# Nanobody design against a bacterial 2Fe-2S ferredoxin-type protein

This site on a bacterial 2Fe-2S ferredoxin-type domain-containing protein posed a mixed chemical problem. It consisted mostly of loops, where exposed backbone and nonpolar side chains lay among charges of both signs, and a nanobody had to cover them all with one surface. All structures and binding outcomes here were computed from modeled complexes, and none was measured.

Target sequence: MPLISFKKNRTPLSVEPGANLMKALLDGGLPVASSCGGDGVCAKCKIQILEGEQNLSPANETEKFLKESKGIPAGQRISCQCEVLGDITVDTTYW

Starting nanobody: EVQLVESGGGVVQPGGSLRLSCVASRIFYLTGSAAWYRQTPGNQRDWLATIASFGRLVYADSVKGRFTVSRDNAKNTVYLQMNSLRPEDTALYYCRDHKRDYWGQGTLVTVSS

Numbering is sequential along each chain and follows no antibody scheme. At each step, a script made replacements in the parent sequence, meaning the best binder design up to that point.

## Step 1: Ser33 to Pro, Thr50 to Lys, Arg56 to Lys

Ser33 in CDR1 hydrogen-bonded to the backbone of target Gly18, and Thr50 in CDR2 to that of target Pro17. Arg56, also in CDR2, only grazed the target. For these replacements, the model expected binding to fall steeply, and the parent sequence was kept.

The variant could not be placed reliably on the target. Losing hydroxyls that bonded to the target backbone was a plausible cause, though the replacements were not separated.

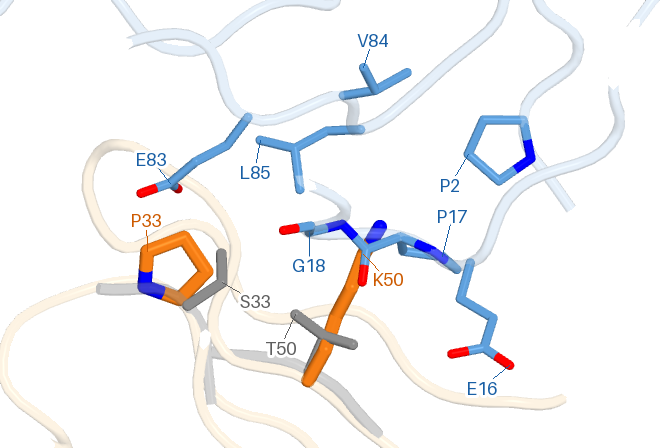
Thr50 to Lys and Ser33 to Pro, overlaid on the parent's pose near target Pro17, Gly18 and Glu83, with old side chains gray, new ones orange and target residues blue. Only one of the repeated predictions is pictured each time, with dashes for its possible hydrogen bonds; a bond that most other predictions lack is treated as absent in the text.

## Step 2: Gly32 to Arg, Phe54 to Trp, Arg56 to Asn

Phe54 in CDR2 rested on target Ser57, Pro58 and Leu85, while binder Gly32 (CDR1) and Arg56 made marginal contact. Against the parent sequence, the variant's predicted binding was judged worse, and it was dropped.

No dependable complex emerged. The larger side chains at 32 and 54 may have crowded the interface.

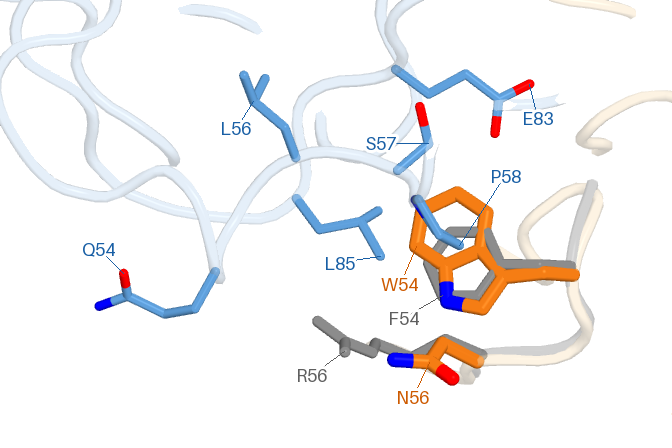
Phe54 to Trp and Arg56 to Asn, with target Gln54, Ser57, Pro58 and Leu85.

## Step 3: Ser33 to Asp

Besides making its hydrogen bond, Ser33 sat against target Gly18 and Glu83. Aspartate here produced looser predicted binding than the parent sequence and was not retained.

Asp33 still touched Gly18 but lost the hydrogen bond and brought a negative charge near Glu83. Its greater size and the repulsion between carboxylates could both have contributed.

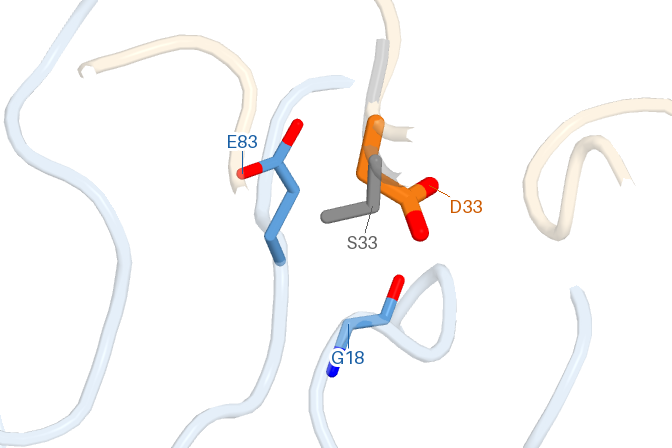
Ser33 to Asp beside target Gly18 and Glu83.

## Step 4: Phe28 to Tyr, Ser33 to Ala, Val58 to Phe

Phe28 in CDR1 had no stable contact, Ser33 bonded to target Gly18, and Val58 in CDR2 lay on target Pro17. The variant's modeled engagement with the target intensified greatly, and it became the parent sequence.

Ala33 kept the packing on target Gly18 and Glu83 without the hydrogen bond, Phe58 reached target Leu85 as well as Pro17, and Tyr28 found no lasting partner. Elsewhere, binder Trp47 gained contact with target Glu16, binder Ala52 left Leu85, and binder Arg96 came near target Lys23. Better nonpolar burial may have helped, but no single replacement could be credited.

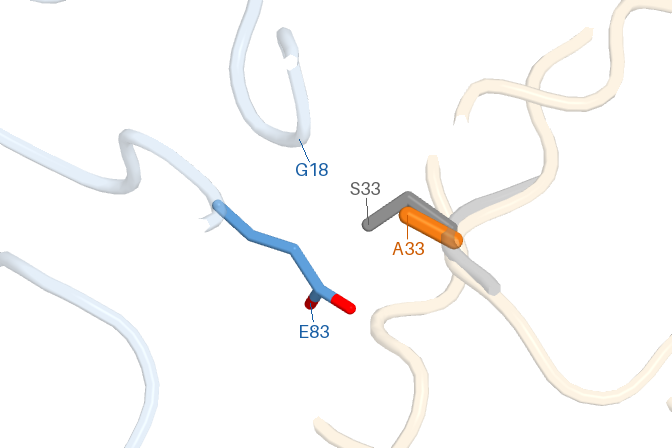
Ser33 to Ala beside target Gly18 and Glu83.

## Step 5: Phe58 to Val

This reversion removed the ring spanning target Pro17 and Leu85. It pushed predicted binding essentially nowhere, and Phe58 stayed.

Val58 touched only Pro17, while binder Ala52 regained Leu85. That compensation may explain why the ring was dispensable in this background.

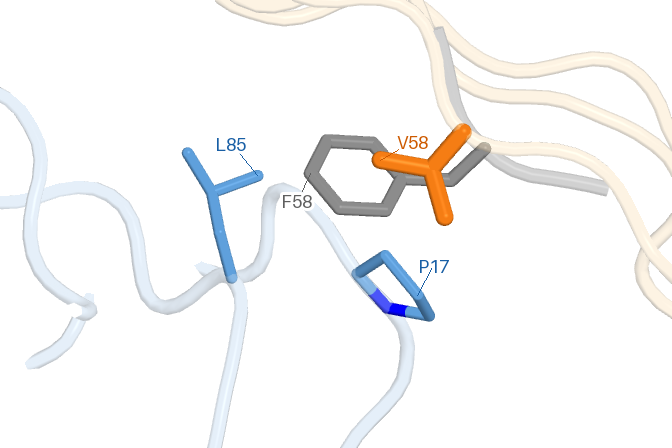
Phe58 to Val with target Pro17 and Leu85.

## Step 6: Asp101 to Tyr

Asp101 in CDR3 lay against Lys23, on a target helix, and formed a salt bridge with it. For tyrosine, the model expected binding to fall, so Asp101 was kept.

Tyr101 packed against target Asn20 and Lys23 and hydrogen-bonded to the Asn20 backbone. Binder His98 traded contact with target Ala19 for a bond to the target backbone at Gly18. The new contacts apparently did not repay the lost charge pair.

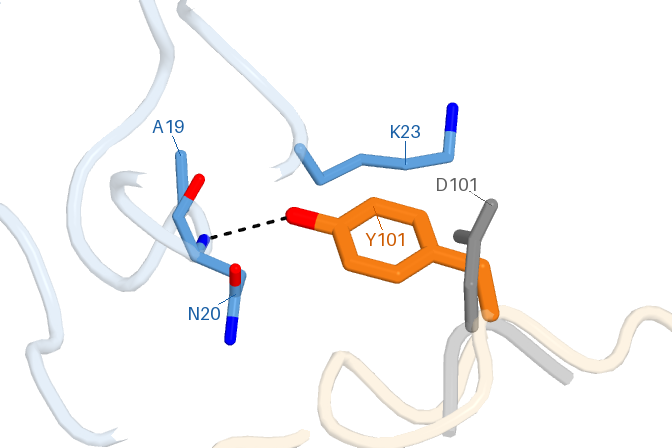
Asp101 to Tyr with target Ala19, Asn20 and Lys23.

## Step 7: Arg96 to Tyr

Arg96 in CDR3, salt-bridged to target Glu16 in the starting design, lay near the like charge of target Lys23 in the parent sequence. The variant's computed binding was judged about equivalent, and Arg96 remained.

Tyr96 merely brushed Lys23. Removing a positive charge near both an acid and a base may have given up about as much attraction as repulsion.

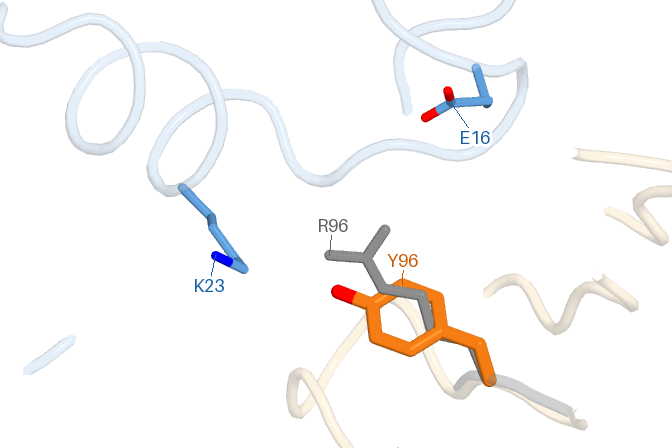
Arg96 to Tyr with target Glu16 and Lys23.

## Step 8: Phe58 to Met, Arg96 to Ala, Asp101 to Glu

Phe58 covered target Pro17 and Leu85, Arg96 lay near target Lys23, and Asp101 paired with that lysine. Together the replacements produced looser modeled binding than the parent sequence and were discarded.

Met58 preserved the ring's contacts, Ala96 had no steady partner, and Glu101 touched Lys23 without a salt bridge. Binder His98 shifted from target Gly18 and Ala19 to Asn20. The missing bridge was a reasonable suspect, as in step 6, although it was not isolated. Keeping a charge did not guarantee keeping its pairing.

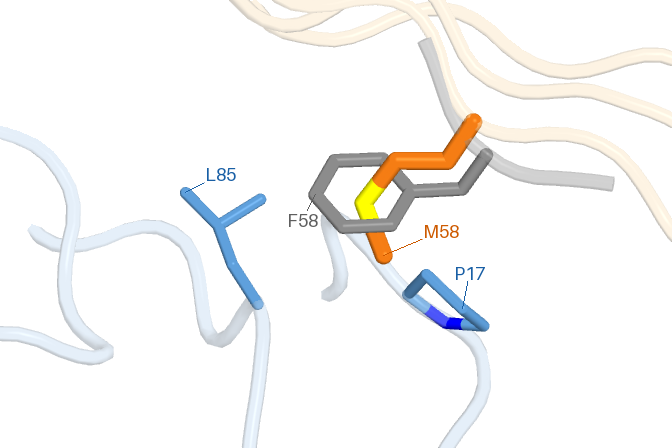
Phe58 to Met with target Pro17 and Leu85.

## Step 9: Arg96 to Asp

This replacement reversed the charge of Arg96, the neighbor of target Lys23. The variant's predicted engagement faded sharply, and the parent sequence stood.

Asp96 made no persistent contact, and binder Asp101 lost its packing on Lys23, although binder His98 gained hydrogen bonds to the target backbone at Gly18 and Ala19. Since neutral tyrosine had been tolerated, the cost probably came from placing an acid near target Glu16 or from losing bulk, rather than from losing the positive charge.

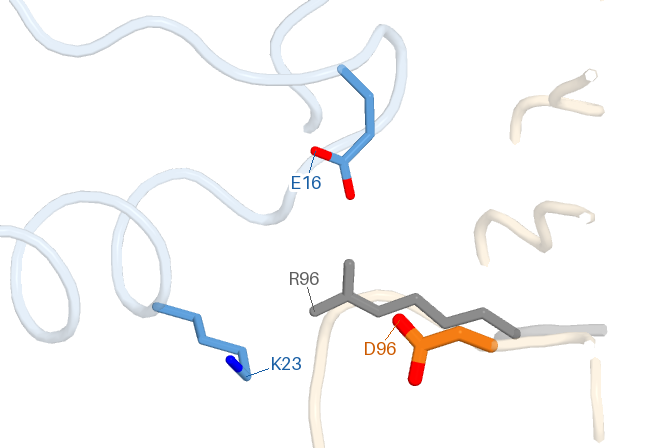
Arg96 to Asp with target Glu16 and Lys23.

## Step 10: Gly32 to Pro, Ala33 to Phe, Asp101 to Ser

Gly32 skimmed target Glu83, Ala33 fitted against target Gly18 and Glu83, and Asp101 bridged to target Lys23. The combination pushed expected binding far downward and was not carried forward.

The model settled on no reliable arrangement. A stiffened CDR1, a large ring at 33 and the missing acid at 101 were all possible causes.

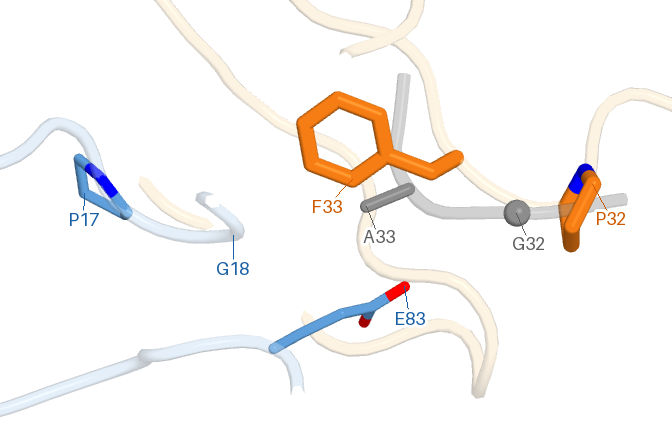
Ala33 to Phe and Gly32 to Pro, with target Pro17, Gly18 and Glu83.

## Step 11: Gly32 to Ala, Ser53 to Thr, Arg96 to Ser

Ser53 in CDR2 hydrogen-bonded to target Glu83 through both backbone and side chain. Gly32 grazed the same glutamate, and Arg96 sat near target Lys23. The model expected binding to fall a long way, and the parent sequence was retained.

Thr53 kept the bonds, Ala32 still grazed Glu83, and Ser96 had no stable contact. However, binder Phe54 lost its packing on target Ser57 and Leu85, as did framework Tyr37 on target Glu16, while binder His98 gained contacts with target Asn20 and Glu83. Threonine's extra methyl may have displaced the neighboring Phe54, but the other replacements could also have been responsible.

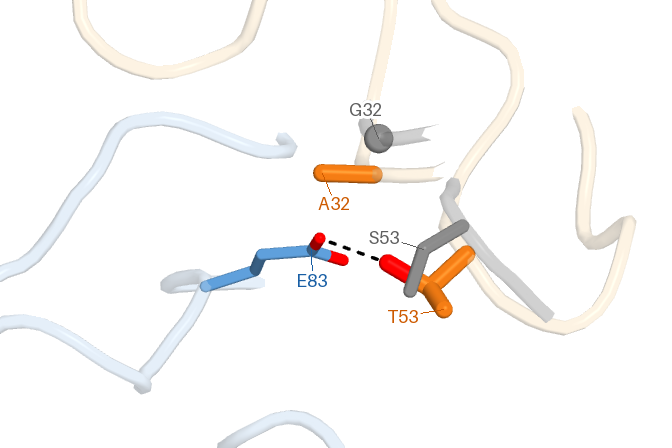
Ser53 to Thr and Gly32 to Ala beside target Glu83.

## Step 12: Ala33 to Ser

Ala33, nestled against target Gly18 and Glu83, was returned to serine. Predicted binding was judged about equal to that of the parent sequence, which kept alanine.

Ser33 held the same packing and restored the bond to the Gly18 backbone. That bond perhaps only repaid the cost of taking a hydroxyl out of water. Neither this reversion nor the one at 58 undid the gain of step 4, which the contacts left unexplained.

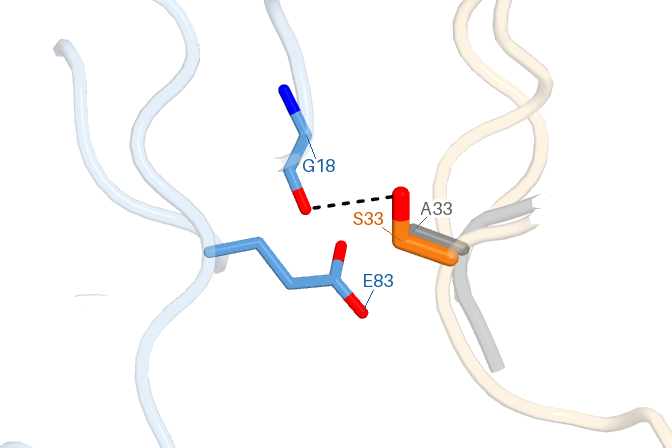
Ala33 to Ser beside target Gly18 and Glu83.

## Step 13: Ala33 to Lys, Thr50 to Tyr, Phe54 to Trp

Ala33 touched target Gly18 and Glu83, Thr50 bonded to the backbone of target Pro17, and Phe54 covered target Ser57, Pro58 and Leu85. Enlarging all three produced much looser predicted binding, and the variant was set aside.

Its placement on the target was uncertain. Crowding seemed likely, and could have outweighed any attraction between the new lysine and Glu83.

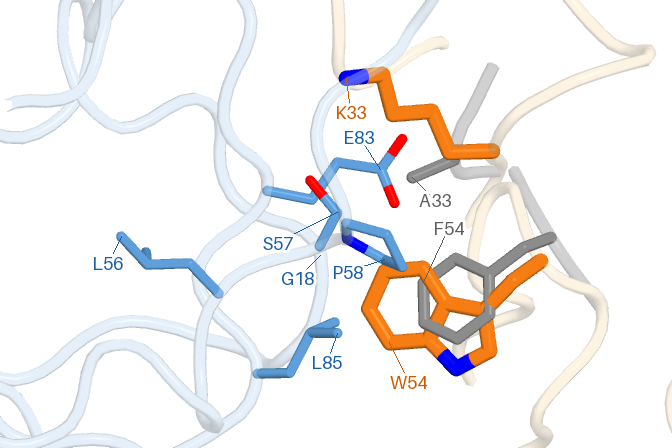
Phe54 to Trp and Ala33 to Lys, overlaid on the parent's pose near target Gly18, Pro58, Glu83 and Leu85.

## Step 14: Ser53 to Asp

Ser53, whose hydroxyl and backbone held target Glu83, was replaced alone. Modeled engagement faded severely, so serine stayed.

Asp53 kept only the backbone bond, and binder Phe54 again lost target Ser57 and Leu85. A charged carboxylate cannot donate a hydrogen bond to glutamate. Because Phe54 also slipped in the threonine variant, the small size of serine probably mattered too.

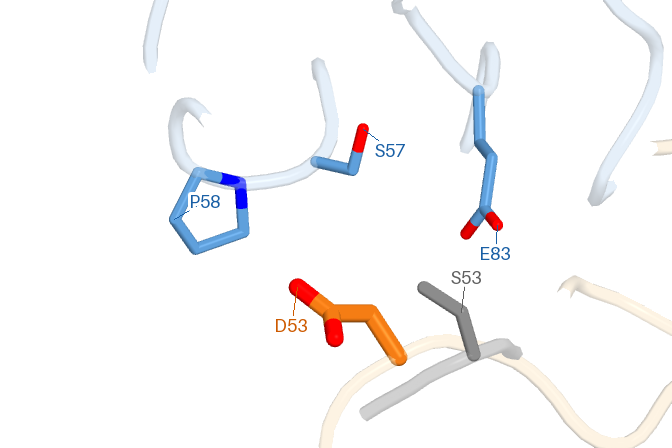
Ser53 to Asp with target Ser57, Pro58 and Glu83.

## Step 15: Ala33 to Asn

A neutral amide was introduced where Ala33 met target Gly18 and Glu83. It drove predicted binding far downward, and the parent sequence was unchanged.

No trustworthy pose was available to inspect. With alanine and serine tolerated, and both aspartate and asparagine disfavored, limited room explained this position better than charge did.

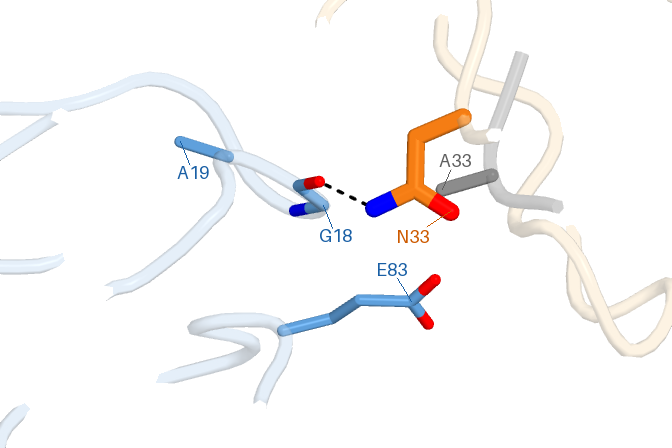
Ala33 to Asn with target Gly18, Ala19 and Glu83.

## Step 16: His98 to Phe

His98 in CDR3 lay over target Gly18 and Ala19. For phenylalanine, the model expected binding to rise, and the variant became the parent sequence.

Phe98 covered the same residues. Glycine and alanine leave a shallow surface on which a ring can rest. Histidine had made no hydrogen bond to the target in the parent, so a less polar ring was probably easier to bury.

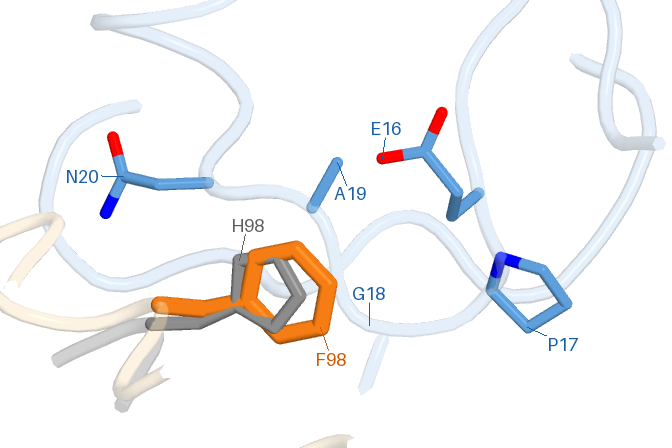
His98 to Phe along the target loop from Glu16 to Asn20.

## The resulting design

The best design came from step 16 and carried Phe28 to Tyr, Ser33 to Ala, Val58 to Phe and His98 to Phe. It was predicted to bind far better than the start, through a confidently modeled interface.

Final sequence: EVQLVESGGGVVQPGGSLRLSCVASRIYYLTGAAAWYRQTPGNQRDWLATIASFGRLFYADSVKGRFTVSRDNAKNTVYLQMNSLRPEDTALYYCRDFKRDYWGQGTLVTVSS

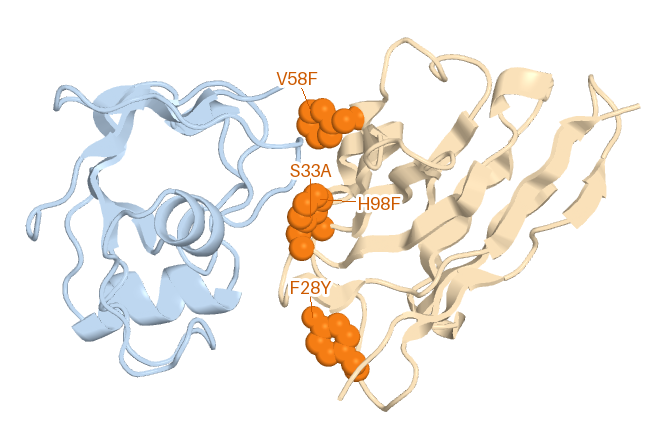
The whole final complex, with the target pale blue, the binder pale orange and side chains that differ from the start as orange spheres.

## What the target asked of a binder

The predictions favored a close fit around the target loop from Glu16 to Ala19, with a small alanine or serine at binder position 33 and a nonpolar ring at 98. Binder Tyr37, Trp47 and Thr50 also held this loop, though none was varied alone. At binder position 58, either phenylalanine or valine served against target Pro17.

In CDR2, the favored arrangement was Ser53 bonding to target Glu83, with Phe54 seated on target Ser57, Pro58 and Leu85. In CDR3, it was Asp101 pairing with target Lys23. The final model also bridged binder Arg96 to target Glu16 and binder Arg100 to target Asp39, although tyrosine had done about as well at 96.

The predictions argued against side chains larger than serine at 33, aspartate at 53 or 96, and replacements that broke the salt bridge at 101. Larger residues at 32, 50 and 54 appeared only in disfavored combinations, so the case for avoiding them was less certain.